A tryptophan on one of the target's helices marks this site, in a DUF305 domain-containing protein from Pseudoclavibacter. The binder is a 63-residue minibinder with two helices. All structures and binding outcomes here come from computation, not measurement.

Target sequence: MTTARGFDHDVYAGYLNAHLLASEAGLRAFKSAKATWAGSPHEQTMRLLIAHIAADRRDLASLIDQLGYHESFLKLWLTNAARVAGTFNPVNILRLRRRPSTQLELDTLTGMVRAKLSMWEALIAVQPRDPRLVLSGLRELEARAHTQIELIQSISRDSVEERFLEQDPRAGAGR

Starting binder: SGMTPRQVIDRGYFEAAVLLGLAFRIEDEDGDDEESKKLADRLRNAAADILDFVQAFKEENRS

In silico complex, binder last:
């Protein structure tokens, strides 16, 4: 432990582990979204996004392991469930939620990737004080997150255009 | 100190994702247990509440 003075390893480990937990939800959310877009021109983009998200999750898990920052499931539950309860007081647990529209789903996926991007940026900012972090690797992860956001935004834009043009007489007849 | 609107939005998406991740972990480890199923459902409902809040907050702060 030759890192900078005053480094709170519990806070650091908790931060990374919370993001790893969130990334599991992110990966499953993208996999679910791929089913929505199956057979569309956007299916290939969703497959690419899933591959990126899975790789990023593996890289984060590897980093946590390299730092020695694993947390037990019980600790993850206690620290994260209590924090959210204190921040977002639970209001109703019995109501059916309206299903996200396609656009709401894409907005949610974008938000999850932006949260991950913020983590990579935080690690880049910390890197001068933590020589265990490899800056070039973090820059690559940062760039990949930007690419993921751009890919989601491209689906959003094209989806709106397709909806407005869905019965163009020329689209299926002859070019 | 207070959070900017962007920080509130980003925090909401993050916390919702964390709750969903917890729900998935519970189901992967104890998915056949009825108490675990109920807990996972409660976590998913809490995440949905946060996402609804974030969406309303974004619309309020877009204008």
């Amino acid at each position: 432990m030759t890192t900078a003075r005053g480094f709170d390893h519990d806070v650091y480990a908790g931060y990374l582990n919370a993001h790893l937990l969130a990334s599991e939800a992110g990966l499953r959310a993208f996999k679910s979204a791929k089913a929505t877009w199956a057979g569309s021109p956007h299916e290939q983009t969703m497959r690419l996004l899933i591959a990126h998200i899975a790789a990023d999750r593996r890289d984060l898990a590897s980093l946590i392991d390299q730092l020695g920052y694993h947390e037990s499931f019980l600790k993850l539950w206690l620290t994260n469930a209590a924090r959210v309860a204190g921040t977002f007081n639970p209001v109703n647990i019995l109501r059916l939620r309206r299903r996200p529209s396609t656009q709401l789903e894409l907005d949610t996926l974008t938000g999850m990737v932006r949260a991950k991007l913020s983590m990579w940026e935080a690690l880049i900012a910390v890197q001068p004080r933590d020589p265990r972090l490899v800056l070039s690797g973090l820059r690559e992860l940062e760039a990949r997150a930007h690419t993921q956001i751009e890919l989601i935004q491209s689906i959003s834009r094209d989806s709106v255009e397709e909806r407005f043009l869905e019965q163009d007489p020329r689209a299926g007849a002859g070019r | 100190s207070g959070m900017t609107p962007r920080q509130v939005i980003d925090r909401g998406y993050f916390e919702a994702a964390v709750l969903l991740g917890l729900a998935f972990r519970i189901e992967d480890e104890d998915g056949d247990d009825e108490e675990s199923k109920k807990l996972a459902d409660r976590l998913r409902n809490a995440a949905a509440d946060i996402l609804d809040f974030v969406q309303a907050f974004k619309e309020e702060n877009r204008s």

Each mutant is made from the running best and compared with it. Mutations always refer to the binder.

What does N45D do to a second-helix asparagine that rests on target I93? The ranking stays about the same, so the starting design remains the running best. The aspartate has no lasting contact, suggesting that the one with I93 matters little.

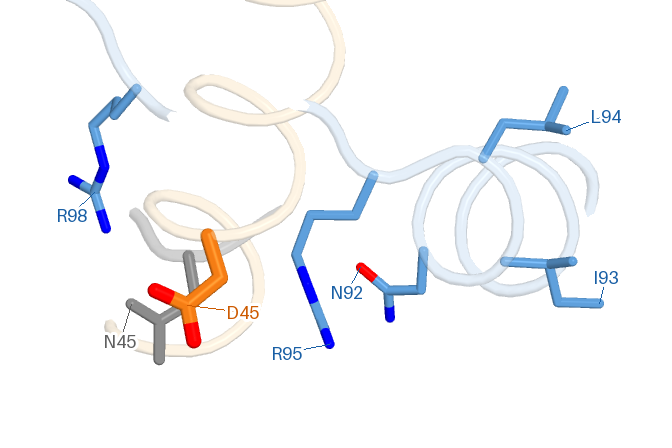
N45D near target I93 and R95, with the old side chain gray, the new one orange and target residues blue. In every panel, a dashed line is a polar contact in that particular model; some don't hold up in repeat predictions, and the text doesn't count them.

How do F14H, I50F and D52T fare together? First-helix F14 lies against target A18, H19, A22 and A115, while second-helix I50 meets target F88 and D52 grazes R97. The calculation strongly disfavors this mutant and finds no reliable placement for it. Polar histidine may suit the alanine-rich patch poorly, but no mutation is tested alone.

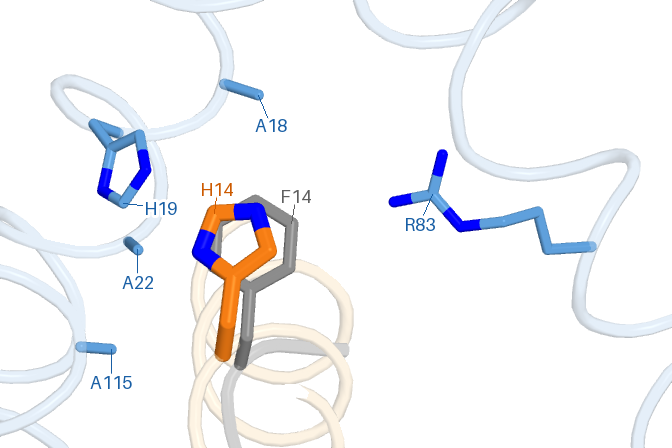
F14H beside target A18, H19, A22 and A115.

What about L20E, R25P and I50E, where L20 brushes target A25 and M112, R25 lies along target E24 and F73, and I50 meets target F88? The mutant ranks far lower, with its position uncertain. Proline can disrupt a helix, and the glutamates put charge near nonpolar surface, so several causes are plausible.

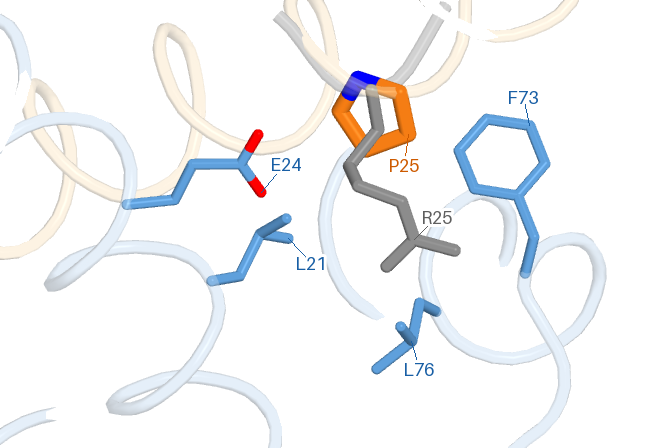
R25P, overlaid on the earlier design's pose, near target E24 and F73.

E15 forms a salt bridge with target R83 and touches V84 and F88, N45 meets target I93, and D52 grazes target R97. What follows from E15I, N45H and D52E? They are predicted to impair binding, and no dependable complex emerges. Losing the salt bridge is one possible reason.

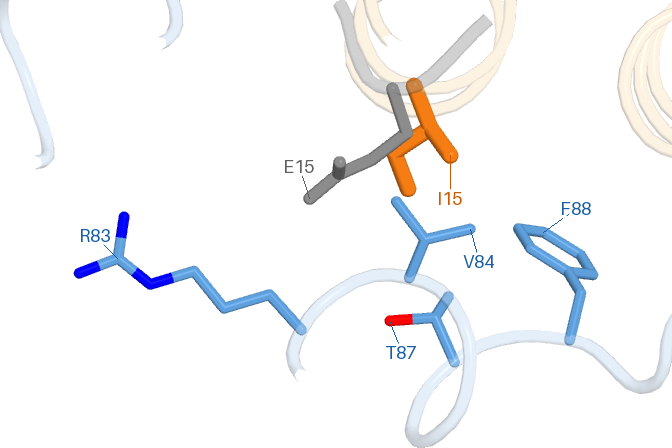
E15I beside target R83, V84 and F88.

Does A48W matter, at a second-helix position with no regular target contact? Predicted binding is essentially unchanged, and the mutation is dropped. The tryptophan reaches target P100, but added contact at this edge apparently brings little.

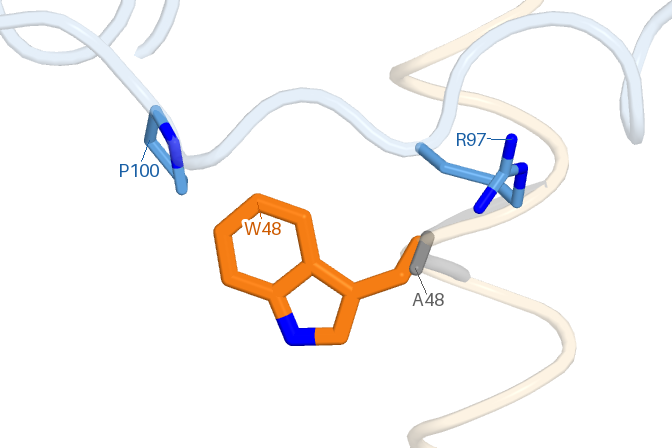
A48W near target R97 and P100.

How does R6Q affect an arginine that sits early in the first helix, close to target R114? The mutant ranks higher and becomes the running best. Glutamine settles against R114, probably relieving the repulsion between two positive side chains.

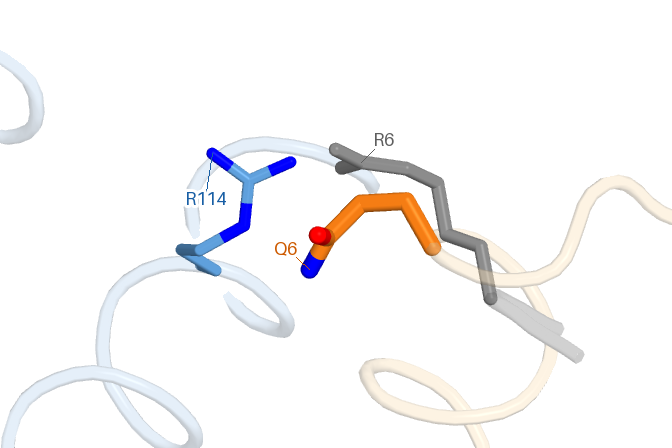
R6Q beside target R114.

What happens with F24D, R25K and L39F? F24 covers target E24, A25 and R28, R25 meets target E24 and F73, and second-helix L39 leans on the target's tryptophan, W77. This is a much poorer predicted binder, with no trustworthy pose. Aspartate might repel target E24, or phenylalanine might crowd W77.

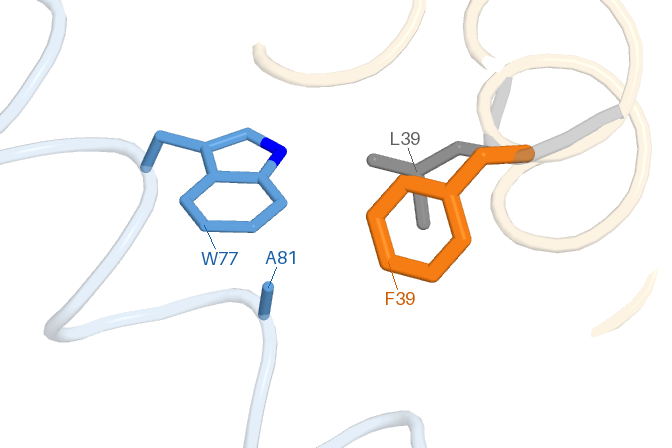
L39F, overlaid on the earlier design's pose, near target W77 and A81.

And F24G with D49G and I50V? F24 lies on the same target patch, D49 skims target F88 and N89, and I50 now has no consistent contact. The calculation favors this mutant, and all three mutations are carried forward. G24 only grazes target R28, while G49 and V50 make no lasting contact. Binder R25 gains a salt bridge with target E24 and reaches L21, perhaps because removing the ring makes room, though the credit cannot be divided.

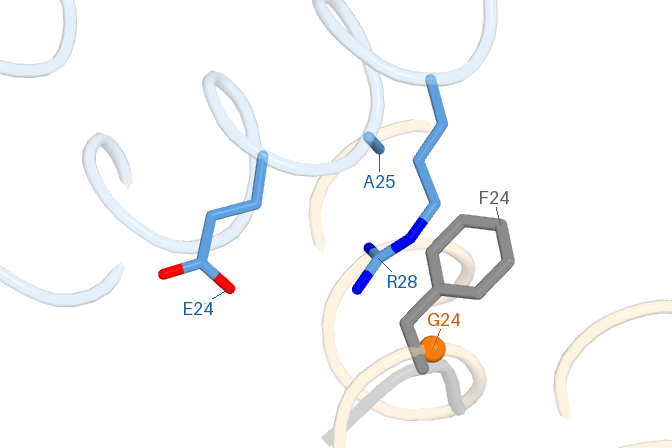
F24G near target E24, A25 and R28.

Y13 lies across target D107, T108 and G111, E15 pairs with target R83, and N45 just reaches target I93. Where do Y13Q, E15R and N45P land? They rank far lower. Q13 hydrogen-bonds to the backbone of target G111, R15 only skims target V84, and P45 rests on target I93. The lost ring, the reversed charge and a proline within a helix could each contribute.

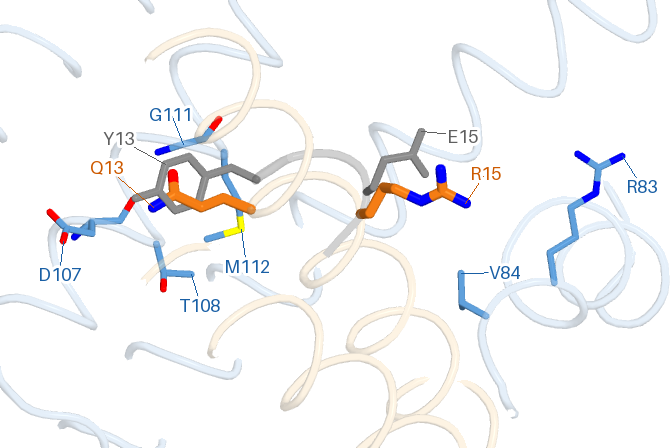
Y13Q and E15R near target R83, V84, T108 and G111.

What comes of M3L, A17M and R62P? A17 touches target A22 and M112, whereas M3 and R62 sit in terminal loops without steady contact. The calculation is indifferent, and the running best stands. M17 extends to target A25 and T108 as well, while L3 and P62 remain unengaged. The contacts do not explain why the ranking holds still.

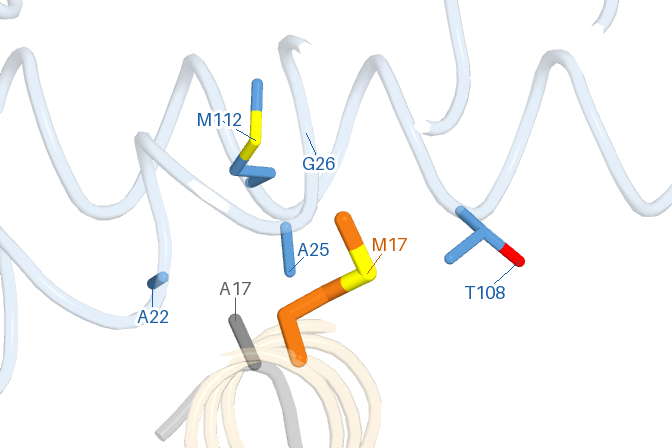
A17M beside target A22, A25, T108 and M112.

How about V18T, L20I and R25Q? V18 meets target A18 and N80, L20 brushes target A25 and M112, and R25 pairs with target E24 while lying on L21 and F73. The mutant is heavily disfavored and cannot be placed with confidence. Glutamine cannot keep the salt bridge, and threonine and isoleucine are poorer helix formers than leucine or arginine, so the cause may be shared.

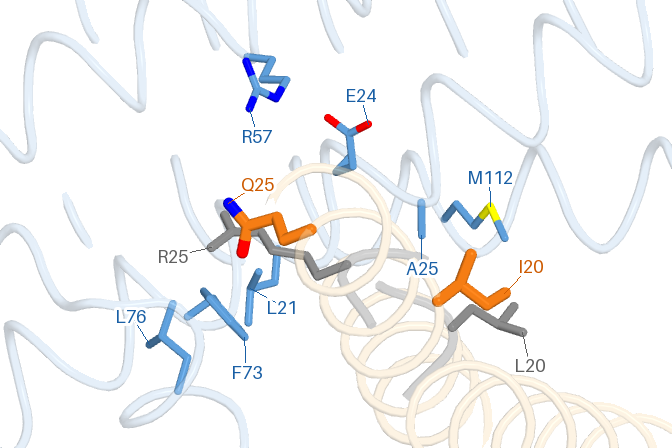
R25Q and L20I near target L21, E24, F73 and M112.

What if A16M accompanies A17M and R62P? A16 and R62 have no regular target contact, and A17 touches target A22 and M112. The combination is predicted to improve binding and becomes the running best. M16 reaches target T108 and M112, M17 lies on target A22 and M112, and P62 stays free. Flexible, nonpolar methionines plausibly fit this surface well. Comparison with the M3L mutant points toward A16M, although the two also differ at position 3.

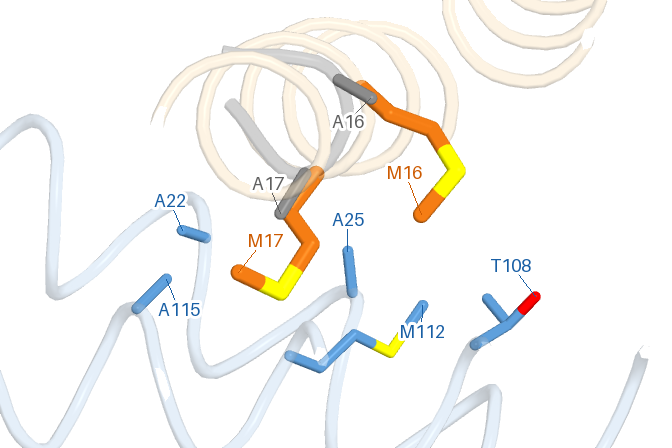
A17M and A16M beside target A22, T108 and M112.

R25 pairs with target E24 and lies on L21 and F73, E29 grazes target F73, and L51 grazes target T108. How do R25E, E29D and L51I compare? Predicted binding is greatly impaired. E25 keeps F73 but sets its negative charge beside target E24, a likely source of repulsion. D29 loses contact, and I51 still only skims T108.

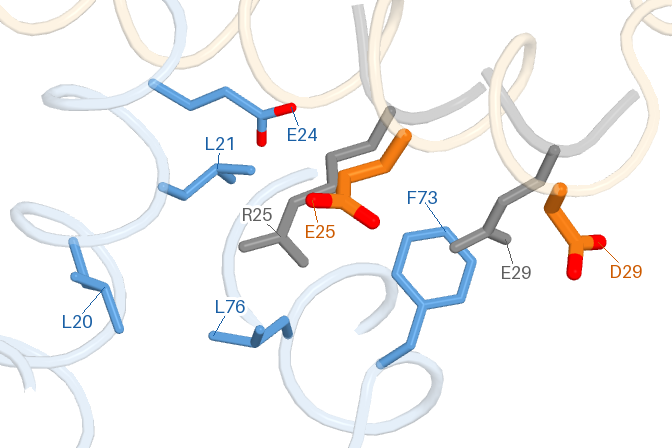
R25E and E29D near target L21, E24 and F73.

What does G21Q do at a first-helix glycine that lightly touches target L21 and A25? The mutant ranks far lower and has no convincing pose. Glutamine is probably too large or too polar for the gap between the helices.

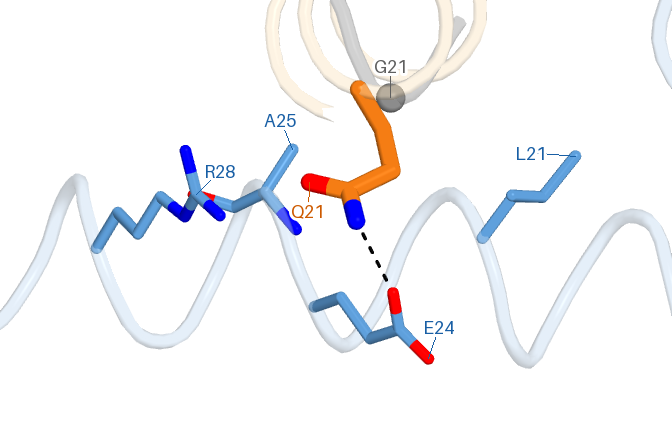
G21Q near target L21, E24, A25 and R28.

And G21A, at the same glycine beside target L21 and A25? This is a better predicted binder, and the alanine is kept. Its methyl group rests on target L21, seemingly filling a space that cannot take glutamine. Alanine also tends to steady a helix.

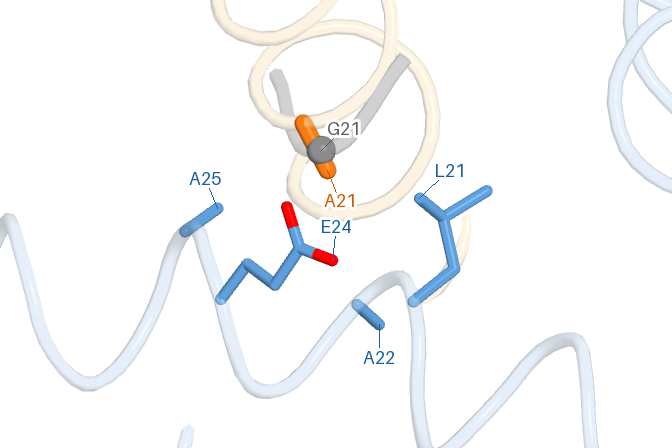
G21A beside target L21 and A25.

What is the effect of restoring starting residues with M17A, G49D and V50I? M17 spans target A22, A25 and M112, G49 has no steady partner, and V50 now meets target F88. The calculation disfavors the mutant. A17 retains only target A22, D49 touches target P90, and I50 keeps F88. Reduced nonpolar contact may be responsible, but A17M brought no gain alongside M3L and R62P, so the other reversions may matter too.

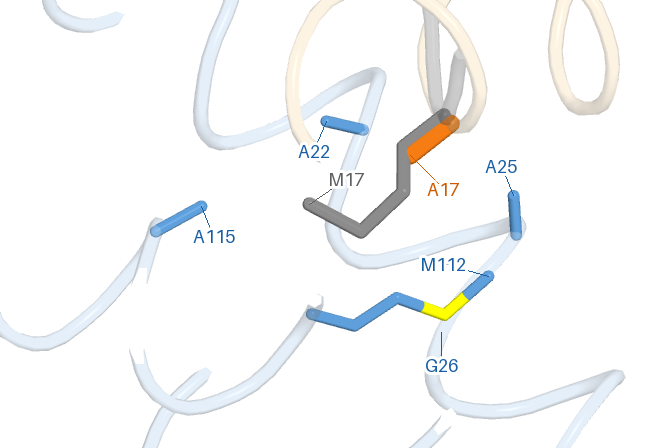
M17A near target A22, A25 and M112.

How does E15N fare, replacing the glutamate paired with target R83? It ranks lower. The shorter, neutral asparagine makes no lasting contact, so the missing salt bridge is the likely cost, even though binder R11 also leaves the like charge of R83.

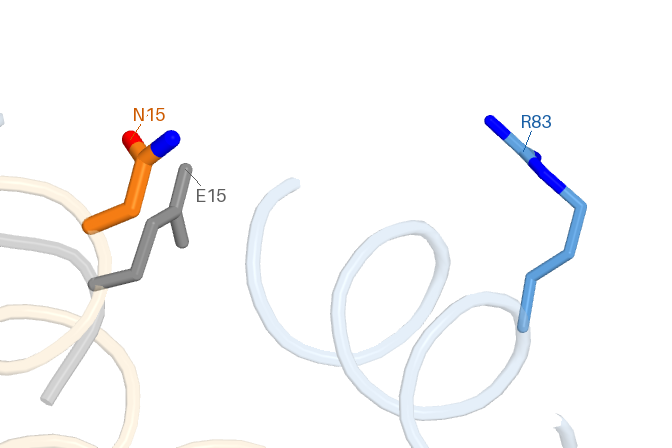
E15N beside target R83.

What does F14Y do to the ring lying on target A18, H19 and A22? It is predicted to impair binding severely. Tyrosine touches the same residues, and binder L22 loses target F73. These contacts hardly explain so large a drop, though the hydroxyl may lack room or a hydrogen-bond partner.

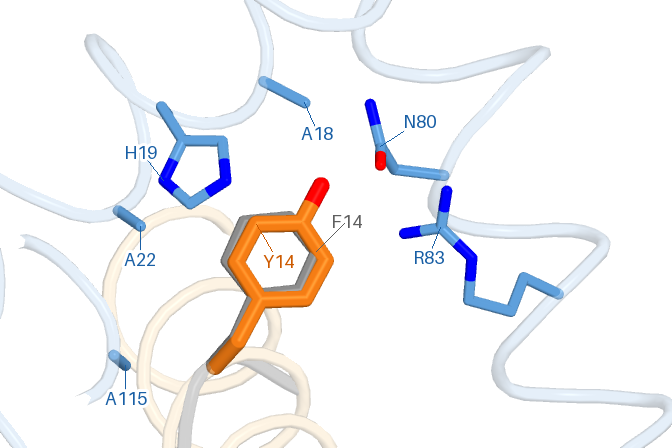
F14Y beside target A18, H19 and A22.

The best design overall carries R6Q, A16M, A17M, G21A, F24G, D49G, I50V and R62P. It ranks far higher than the start, and its interface is predicted with confidence.

Final binder: SGMTPQQVIDRGYFEMMVLLALAGRIEDEDGDDEESKKLADRLRNAAAGVLDFVQAFKEENPS

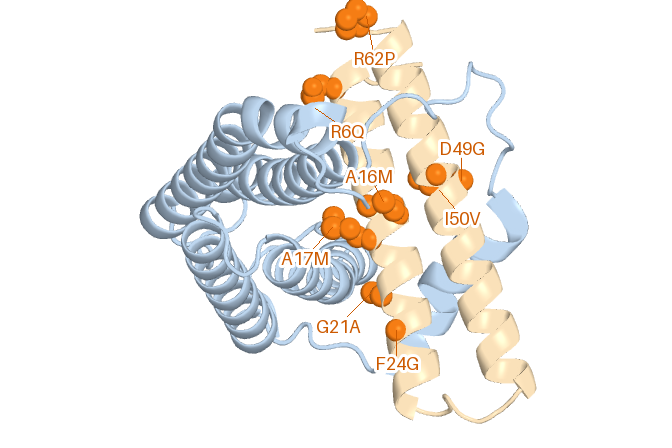
The final complex, with the target pale blue, the binder pale orange and side chains that differ from the start as orange spheres.

Against this target, the predictions favor a closely fitted, nonpolar face on the binder's first helix. Single mutations support phenylalanine at 14, against target A18, H19 and A22, and alanine at 21, against target L21. Methionines at 16 and 17, covering target M112, and glycine at 24 are favored as parts of combinations. Binder L22, I26, L39 and L43 gather on target W77, and Y13 lies on target T108 and G111, though none is tested alone.

Around that face, the predictions favor compatible charges: glutamate at 15 for target R83, and neutral glutamine over arginine at 6, beside target R114. Arginine at 25 pairs with target E24, and every mutant replacing it ranks far lower, although each has other mutations too. The calculation argues against tyrosine at 14, glutamine at 21 and like charges facing each other, and it gives little reward to added bulk at position 48.